Designing a minibinder against a DUF2541 family protein

The target was a DUF2541 family protein from Rhodanobacteraceae.

Target sequence: MKISYGALLGAAALMFAGSALAADNVGAYGTVAQVTVNGSSSDDIYAARGRLVIDEGQQFYRTYQWAGTACNGKNLSEAEVANLMMALKDRRELTVTPLWKAGAGSTRCLVAYRITAIEVAQ

Starting binder sequence: MKGLKFEGVEIDEFETKDGNILIIYALIYKDENGNLIPLDKFVLGVFPKKPDRAYIERKIEEKKEKVEAEAQQ

Backbone model:
């Protein structure tokens, strides 16, 4: 399953194999609401090594995860996870734009992200 | 529900093999420590085209009210 945003790019870009057009999906940006890091003894470790919850505003949330069975081969380094923890700590000043690929079921596998300063309104 | 406050929803859309759209959602609550607690996912429905946002929000609100009413103690 996947959410198709490719229609925004127009038909001319989608002439051949879908994998050649399978750029990372861009998730809605928001503030970090929660970061979960599963230790090796966690019962959840096999489902995911970690999870990111983005607050998209207006009470909409979005969950991303990495590694585990649903995101096999799509892991984040410790440094990449630490930067998400920093974004959580500074969530009043930073937003995150998640980049993702489809995993098993409805899973969104986080493969990259952009951290952006929140513009302070005057 | 004891110690839980409603925070929001997570909505997923799936394209079925028939070209329809399956929409499911989770109700998200926060406990006293700030942990986000999703309930099991619920099916909104299967649609030939994506419903408008107002319809989706209304149906989710109806479900939220039922879930909270059943949990009162």
């Amino acid at each position: 399953m996947k959410i198709s945003y490719g229609a925004l790019l127009g038909a001319a870009a989608l002439m051949f194999a879908g994998s050649a057009l399978a750029a990372d999906n861009v998730g809605a940006y928001g503030t970090v609401a929660q970061v979960t890091v599963n230790g090796s003894s966690s019962d959840d470790i096999y489902a995911a090594r970690g999870r990111l919850v983005i607050d998209e505003g207006q009470q909409f949330y979005r969950t991303y995860q990495w590694a585990g069975t649903a995101c096999n081969g799509k892991n984040l380094s410790e440094a990449e996870v630490a930067n998400l923890m920093m974004a959580l700590k500074d969530r009043r000043e930073l937003t995150v734009t998640p980049l993702w690929k489809a995993g098993a079921g409805s899973t969104r596998c986080l493969v990259a992200y952009r951290i952006t300063a929140i513009e302070v309104a005057q | 529900m004891k110690g839980l406050k409603f925070e929001g929803v997570e909505i997923d859309e799936f394209e079925t093999k028939d070209g329809n759209i399956l929409i499911i959602y989770a109700l998200i609550y926060k406990d006293e420590n700030g942990n986000l607690i999703p309930l099991d996912k619920f099916v909104l429905g299967v649609f030939p085209k994506k419903p408008d946002r107002a319809y989706i929000e209304r149906k989710i609100e109806e479900k939220k009210e039922k879930v909270e009413a059943e949990a009162q103690q």

Nothing was measured experimentally, and all structures and effects on binding are computational predictions.

Round 1 made two mutations in the starting binder, Glu10→Thr and Glu57→Tyr. Glu10, on the first strand, had packed against target Tyr61, Arg62 and Thr63, forming a salt bridge with Arg62 and hydrogen bonds with Thr63. Glu57, in the helix, had rested on target Phe60. The variant was predicted to bind far more weakly than the incumbent, the best design so far. It had no reliable pose. Threonine is short and uncharged, so losing the salt bridge was a plausible cause, though Tyr57 could have contributed.

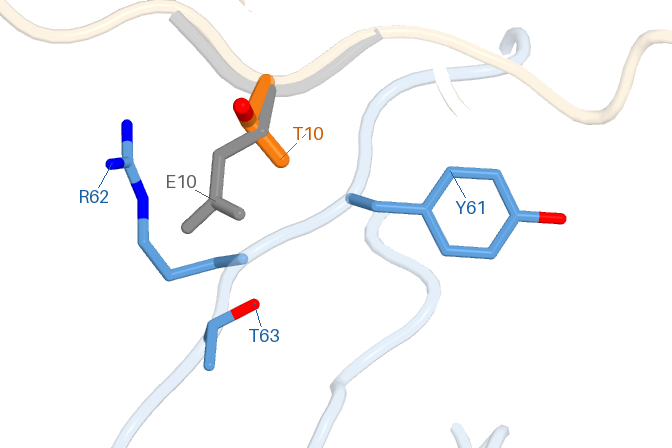
Glu10→Thr beside target Tyr61, Arg62 and Thr63, with the old side chain gray, the new one orange and target residues blue. In every panel, a dashed line is a polar contact in that particular model; the description keeps to bonds found in a majority of the models.

Round 2 combined Gly8→Gln with Leu36→Gln. Gly8 had only grazed target Gln59 and Tyr61. Leu36, on the third strand, had packed against target Gln34, Val53 and Tyr61, while its backbone hydrogen-bonded to Gln34. Introducing the pair greatly weakened predicted binding, and the binder could not be placed with confidence. A polar amide may have been a poor substitute for leucine against valine and an aromatic ring, but the side chain added at position 8 was also suspect.

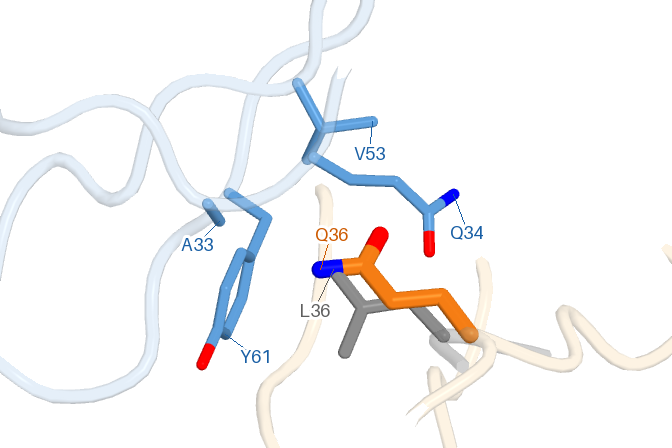
Leu36→Gln with target Ala33, Gln34, Val53 and Tyr61.

Round 3 paired Asp12→Glu with Leu36→Ser. Asp12 had made a second salt bridge to target Arg62, and Leu36 had covered the patch around Val53. Predicted affinity fell sharply, with no trustworthy pose. Serine offers little nonpolar surface, while glutamate keeps aspartate's charge but moves it one carbon farther out. Either change could have been responsible.

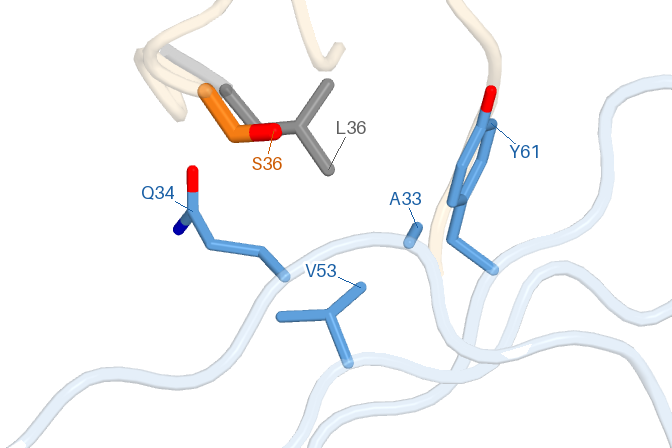
Leu36→Ser near target Ala33, Gln34, Val53 and Tyr61.

Round 4 tested Glu10→Lys alone, reversing the charge of the residue that bonded to target Arg62 and Thr63. In this variant, the modelled association was far weaker than in the incumbent. No dependable pose emerged. Lysine cannot accept the hydrogen bonds that a carboxylate can, and its positive charge would probably have been repelled by Arg62.

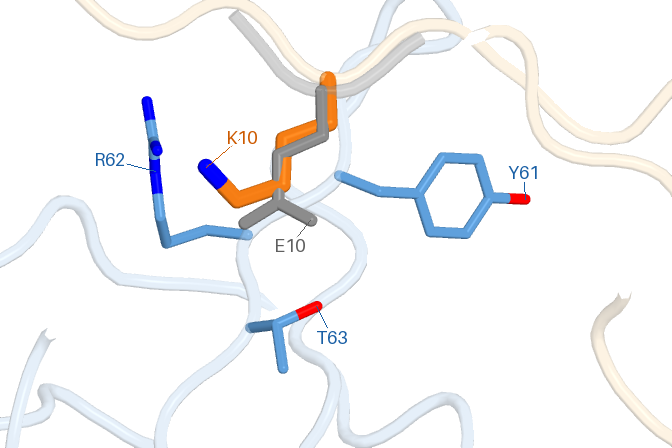
Glu10→Lys with target Tyr61, Arg62 and Thr63.

Round 5 introduced Glu7→Met and Ile11→Val, both on the first strand. Glu7 had lain against target Tyr61 and hydrogen-bonded to it. Ile11 had packed on target Phe60, with a backbone hydrogen bond to Arg62. Together the mutations improved predicted binding, and the variant became the incumbent. Met7 kept the packing on Tyr61 without the hydrogen bond, and Val11 kept both of isoleucine's contacts. Methionine may have suited the aromatic ring better than a charged group did, and valine is well suited to strands, but their contributions could not be separated.

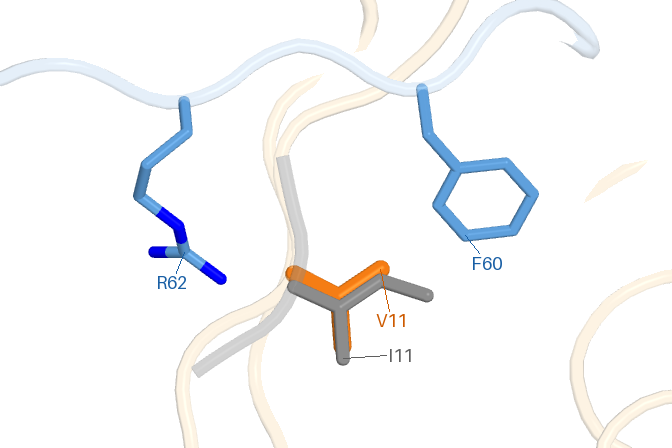
Ile11→Val beside target Phe60 and Arg62.

Round 6 applied Glu10→Lys and Leu44→Asn to this new incumbent. Glu10 still held target Arg62 and Thr63, whereas Leu44, on the fourth strand, had no lasting contact with the target. Expected affinity dropped steeply, and no convincing pose was found. The charge reversal had been enough to do this in round 4, so little could be learned about Asn44.

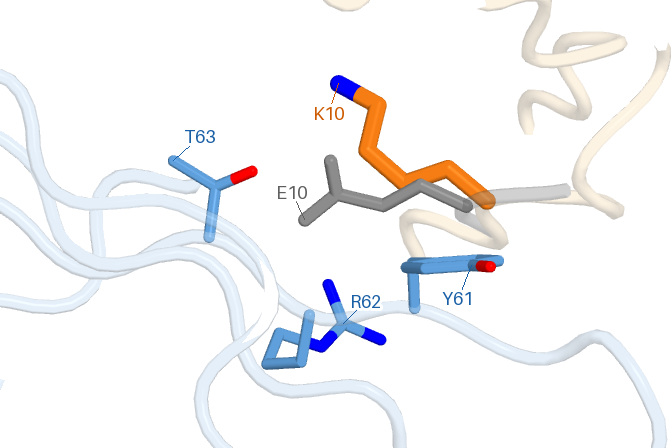
Glu10→Lys near target Tyr61, Arg62 and Thr63.

Round 7 made the single mutation Leu36→Lys. In the incumbent, the leucine packed against target Ala33, Gln34, Val53 and Tyr61. The lysine variant was predicted to hold the target far less tightly, and its position on the target was uncertain. This round isolated position 36. Lysine has a long hydrocarbon stem, but its charged tip is costly to shield from water, and the patch appeared to need a nonpolar partner.

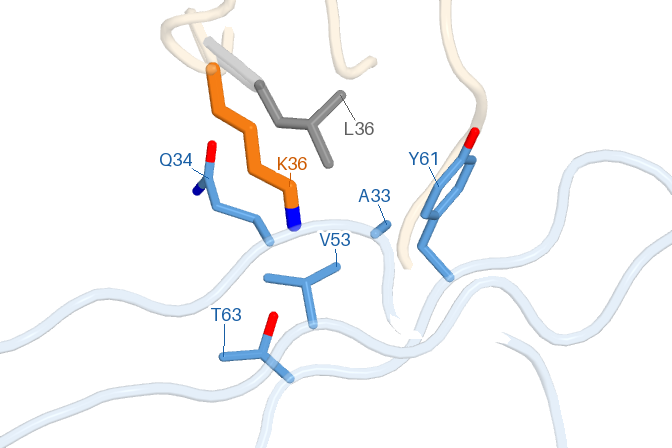
Leu36→Lys among target Ala33, Gln34, Val53, Tyr61 and Thr63.

Round 8 combined Met7→Asp with Asp12→Glu. Met7 had packed on target Tyr61, and Asp12 had paired with target Arg62. With both introduced, computed binding was greatly weakened. Asp7 hydrogen-bonded to Tyr61 through backbone and side chain instead of packing on it, and binder Ile28 came against that ring. Glu12 hydrogen-bonded to target Ser106 but made no salt bridge, and the unmutated Glu10 lost its own. The new hydrogen bonds probably could not repay the loss of both bridges to Arg62, although neither mutation could be blamed individually.

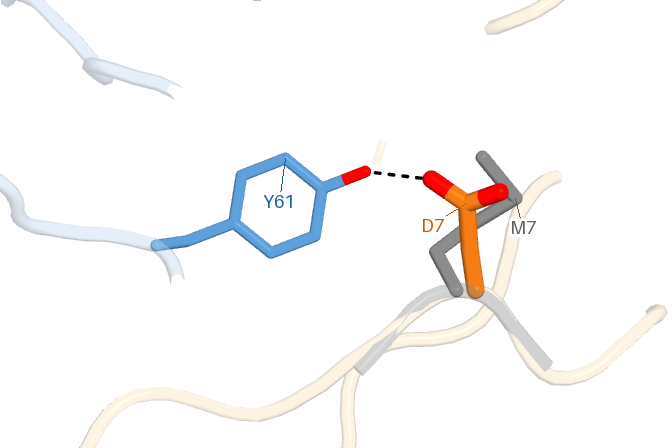
Met7→Asp beside target Tyr61.

Round 9 tested Glu57→Leu, at the helix position that rested on target Phe60. Predicted affinity improved, and Leu57 was carried forward. The leucine packed on both Gln59 and Phe60 of the target. Nearby, binder Ile56 gained contact with Phe60, and binder Arg53 formed a salt bridge with target Glu56. Exchanging a carboxylate for a nonpolar side chain probably let the helix settle more closely over the phenyl ring, so that one mutation recruited its neighbours.

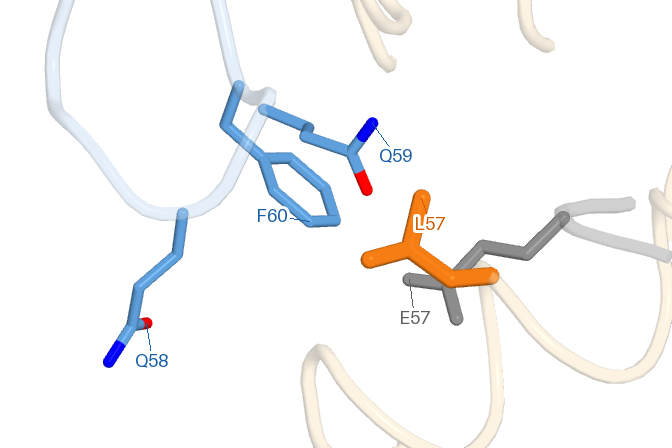
Glu57→Leu with target Gln58, Gln59 and Phe60.

Round 10 introduced Asn35→Glu and Ile60→Val. Asn35, on the third strand, had only brushed target Gln34, and Ile60, in the binder's helix, had made no persistent target contact. The variant was predicted to bind more strongly than the incumbent and replaced it, with both mutations retained. Glu35 still only brushed Gln34, and Val60 had no persistent contact either. The contacts did not explain the gain.

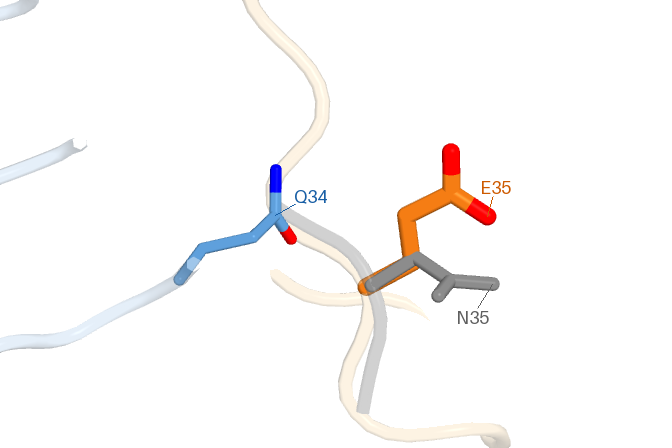
Asn35→Glu near target Gln34.

Round 11 paired Phe14→His with Gly34→Ile. Phe14 had packed on target Ser106, and binder Gly34 had made only glancing contact with target Gln34. Introducing these mutations weakened modelled binding. The pose shifted, and His14 scarcely reached Ser106. Ile34 packed on target Gln34 and Val53, and both its backbone and binder Asn33 hydrogen-bonded to target Arg51. Leu36 lost its packing and hydrogen bond with Gln34 while gaining target Thr63, and binder Leu27 replaced Ile28 against Tyr61. The added bulk may have displaced Leu36 from a better arrangement, though His14 could also have mattered.

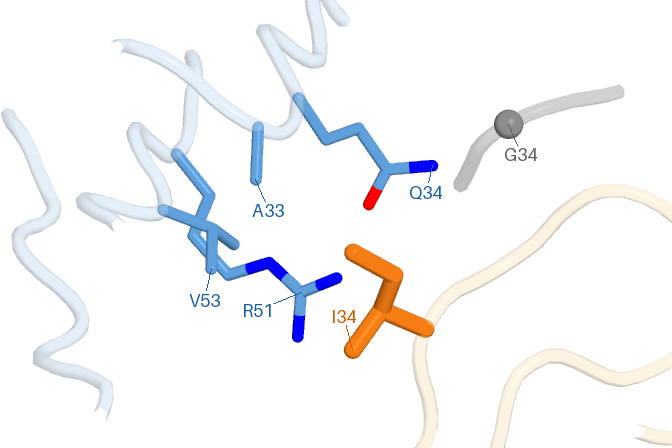
Gly34→Ile with target Ala33, Gln34, Arg51 and Val53, the old binder laid onto the new pose.

Round 12 combined Gly34→Ala with Ile56→Met. The glycine had skimmed target Gln34, and the isoleucine had packed on target Phe60. Predicted affinity was reduced. Ala34 and Met56 made essentially the same contacts as the residues they replaced, leaving no clear explanation. Glycine permits backbone shapes that other residues resist, which might account for both losses involving position 34, but neither round changed that position alone.

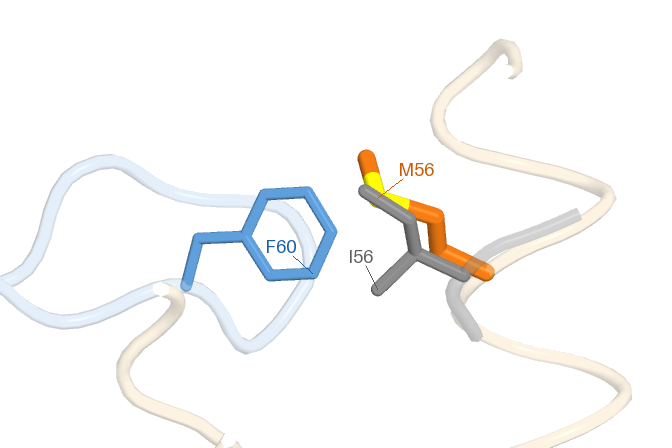
Ile56→Met beside target Phe60.

Round 13 tested Glu10→Thr by itself, removing the carboxylate that engaged target Arg62 and Thr63. In this variant, the computed interaction was far weaker than in the incumbent. Thr10 packed only on Tyr61, and the salt bridge and the hydrogen bonds to Thr63 were gone. Threonine apparently lacked the reach and charge to replace glutamate. This suggested that it could account for the round 1 result without Tyr57.

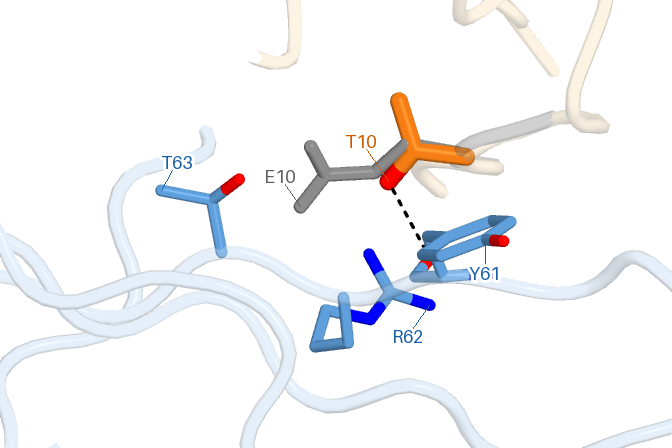
Glu10→Thr with target Tyr61, Arg62 and Thr63, the old binder laid onto the new pose.

Round 14 made the mutation Glu10→Gly, deleting the side chain that spanned target Tyr61, Arg62 and Thr63. This weakened predicted binding, though less severely than threonine had. Gly10 hardly met Tyr61, and Asp12 lost its salt bridge to Arg62. However, binder Glu13 formed new salt bridges with target Arg62 and Arg108. This substitute acid may have softened the loss without restoring the hydrogen bonds to Thr63.

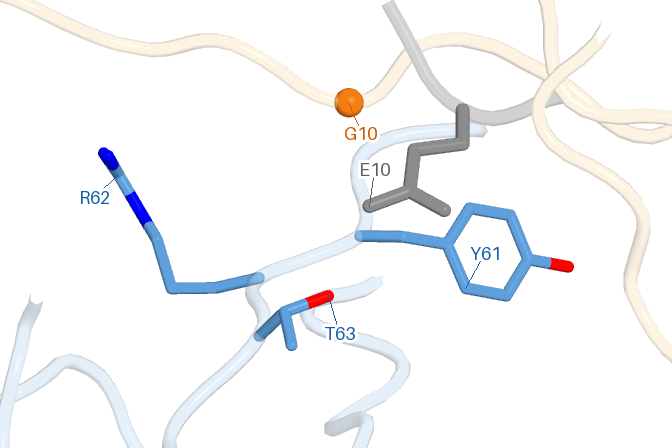
Glu10→Gly near target Tyr61, Arg62 and Thr63.

Round 15 introduced Glu10→Tyr and Leu36→Phe, replacing the partner of target Arg62 and Thr63 and the residue covering the Val53 patch. Expected affinity was greatly reduced. Tyr10 packed on Tyr61 and Arg62 but made none of glutamate's polar bonds. Phe36 kept leucine's four packing partners but lost the backbone hydrogen bond to Gln34, and Ile28 left Tyr61. New hydrogen bonds, from the binder's Gly34 backbone to target Gln34 and from binder Lys41 to target Ser106, did not compensate. Losing Glu10 was probably sufficient, so the merit of Phe36 remained open.

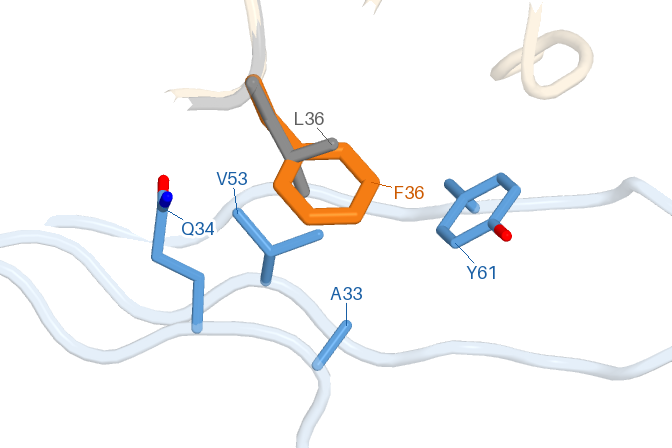
Leu36→Phe with target Ala33, Gln34, Val53 and Tyr61, the old binder laid onto the new pose.

Round 16 tested Ile56→Glu, at a helix position that packed on target Phe60. The variant was predicted to bind far more weakly than the incumbent. The new glutamate made no sustained target contact, and binder Arg53 lost its salt bridge to the target's own Glu56. The mutation probably stripped nonpolar cover from Phe60, and its charge may also have drawn Arg53 away from the target.

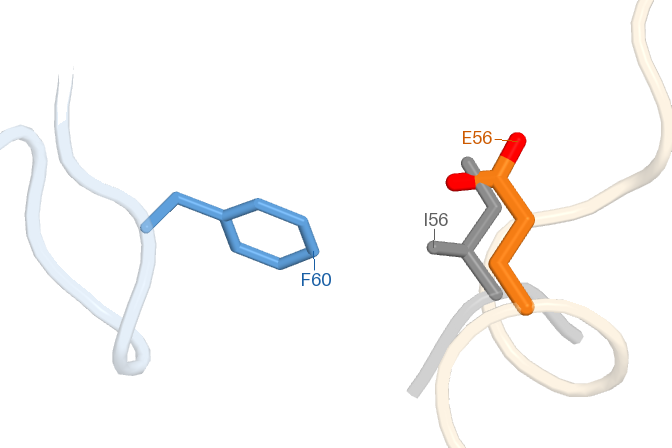
Ile56→Glu beside target Phe60.

The best design overall was the incumbent from round 10, carrying Glu7→Met, Ile11→Val, Asn35→Glu, Glu57→Leu and Ile60→Val. Its interface was modelled with confidence, and its predicted binding was far better than that of the starting binder.

Final binder sequence: MKGLKFMGVEVDEFETKDGNILIIYALIYKDENGELIPLDKFVLGVFPKKPDRAYILRKVEEKKEKVEAEAQQ

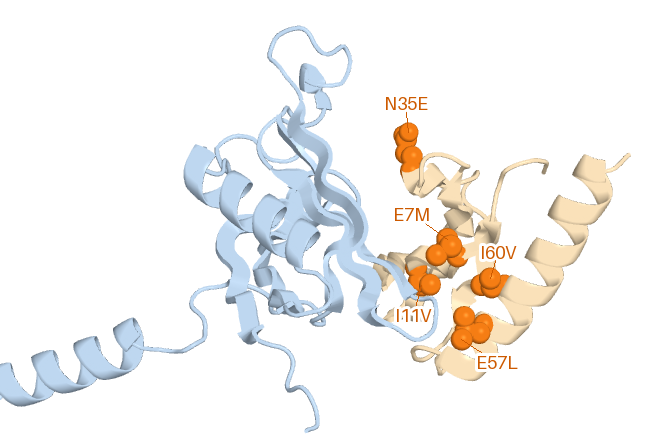
The whole final complex, with the target pale blue, the binder pale orange and the side chains that differ from the start shown as orange spheres.

The predictions favored a binder whose first strand paired with the target's, through backbone hydrogen bonds from Val9 to target Gln59 and Tyr61. On that framework, target Arg62 and Thr63 called for glutamate at binder position 10, where every replacement did worse. Asp12 supplied a second salt bridge and, with Phe14, contacted target Ser106, although neither was tested alone.

Around the target's aromatic rings, the predictions favored nonpolar side chains. Phe60 was covered by binder Val9, Val11, Ile56 and Leu57, along with Arg53, which also paired with target Glu56. Tyr61 was met by binder Met7, Ile28 and Leu36, and that leucine extended over target Ala33, Gln34 and Val53. The clearest things to avoid were losing the carboxylate at binder position 10, placing lysine or probably other polar residues at 36, and putting an acid at 56 or 57. More tentatively, the predictions favored keeping glycine at 34 and the shorter acid at 12.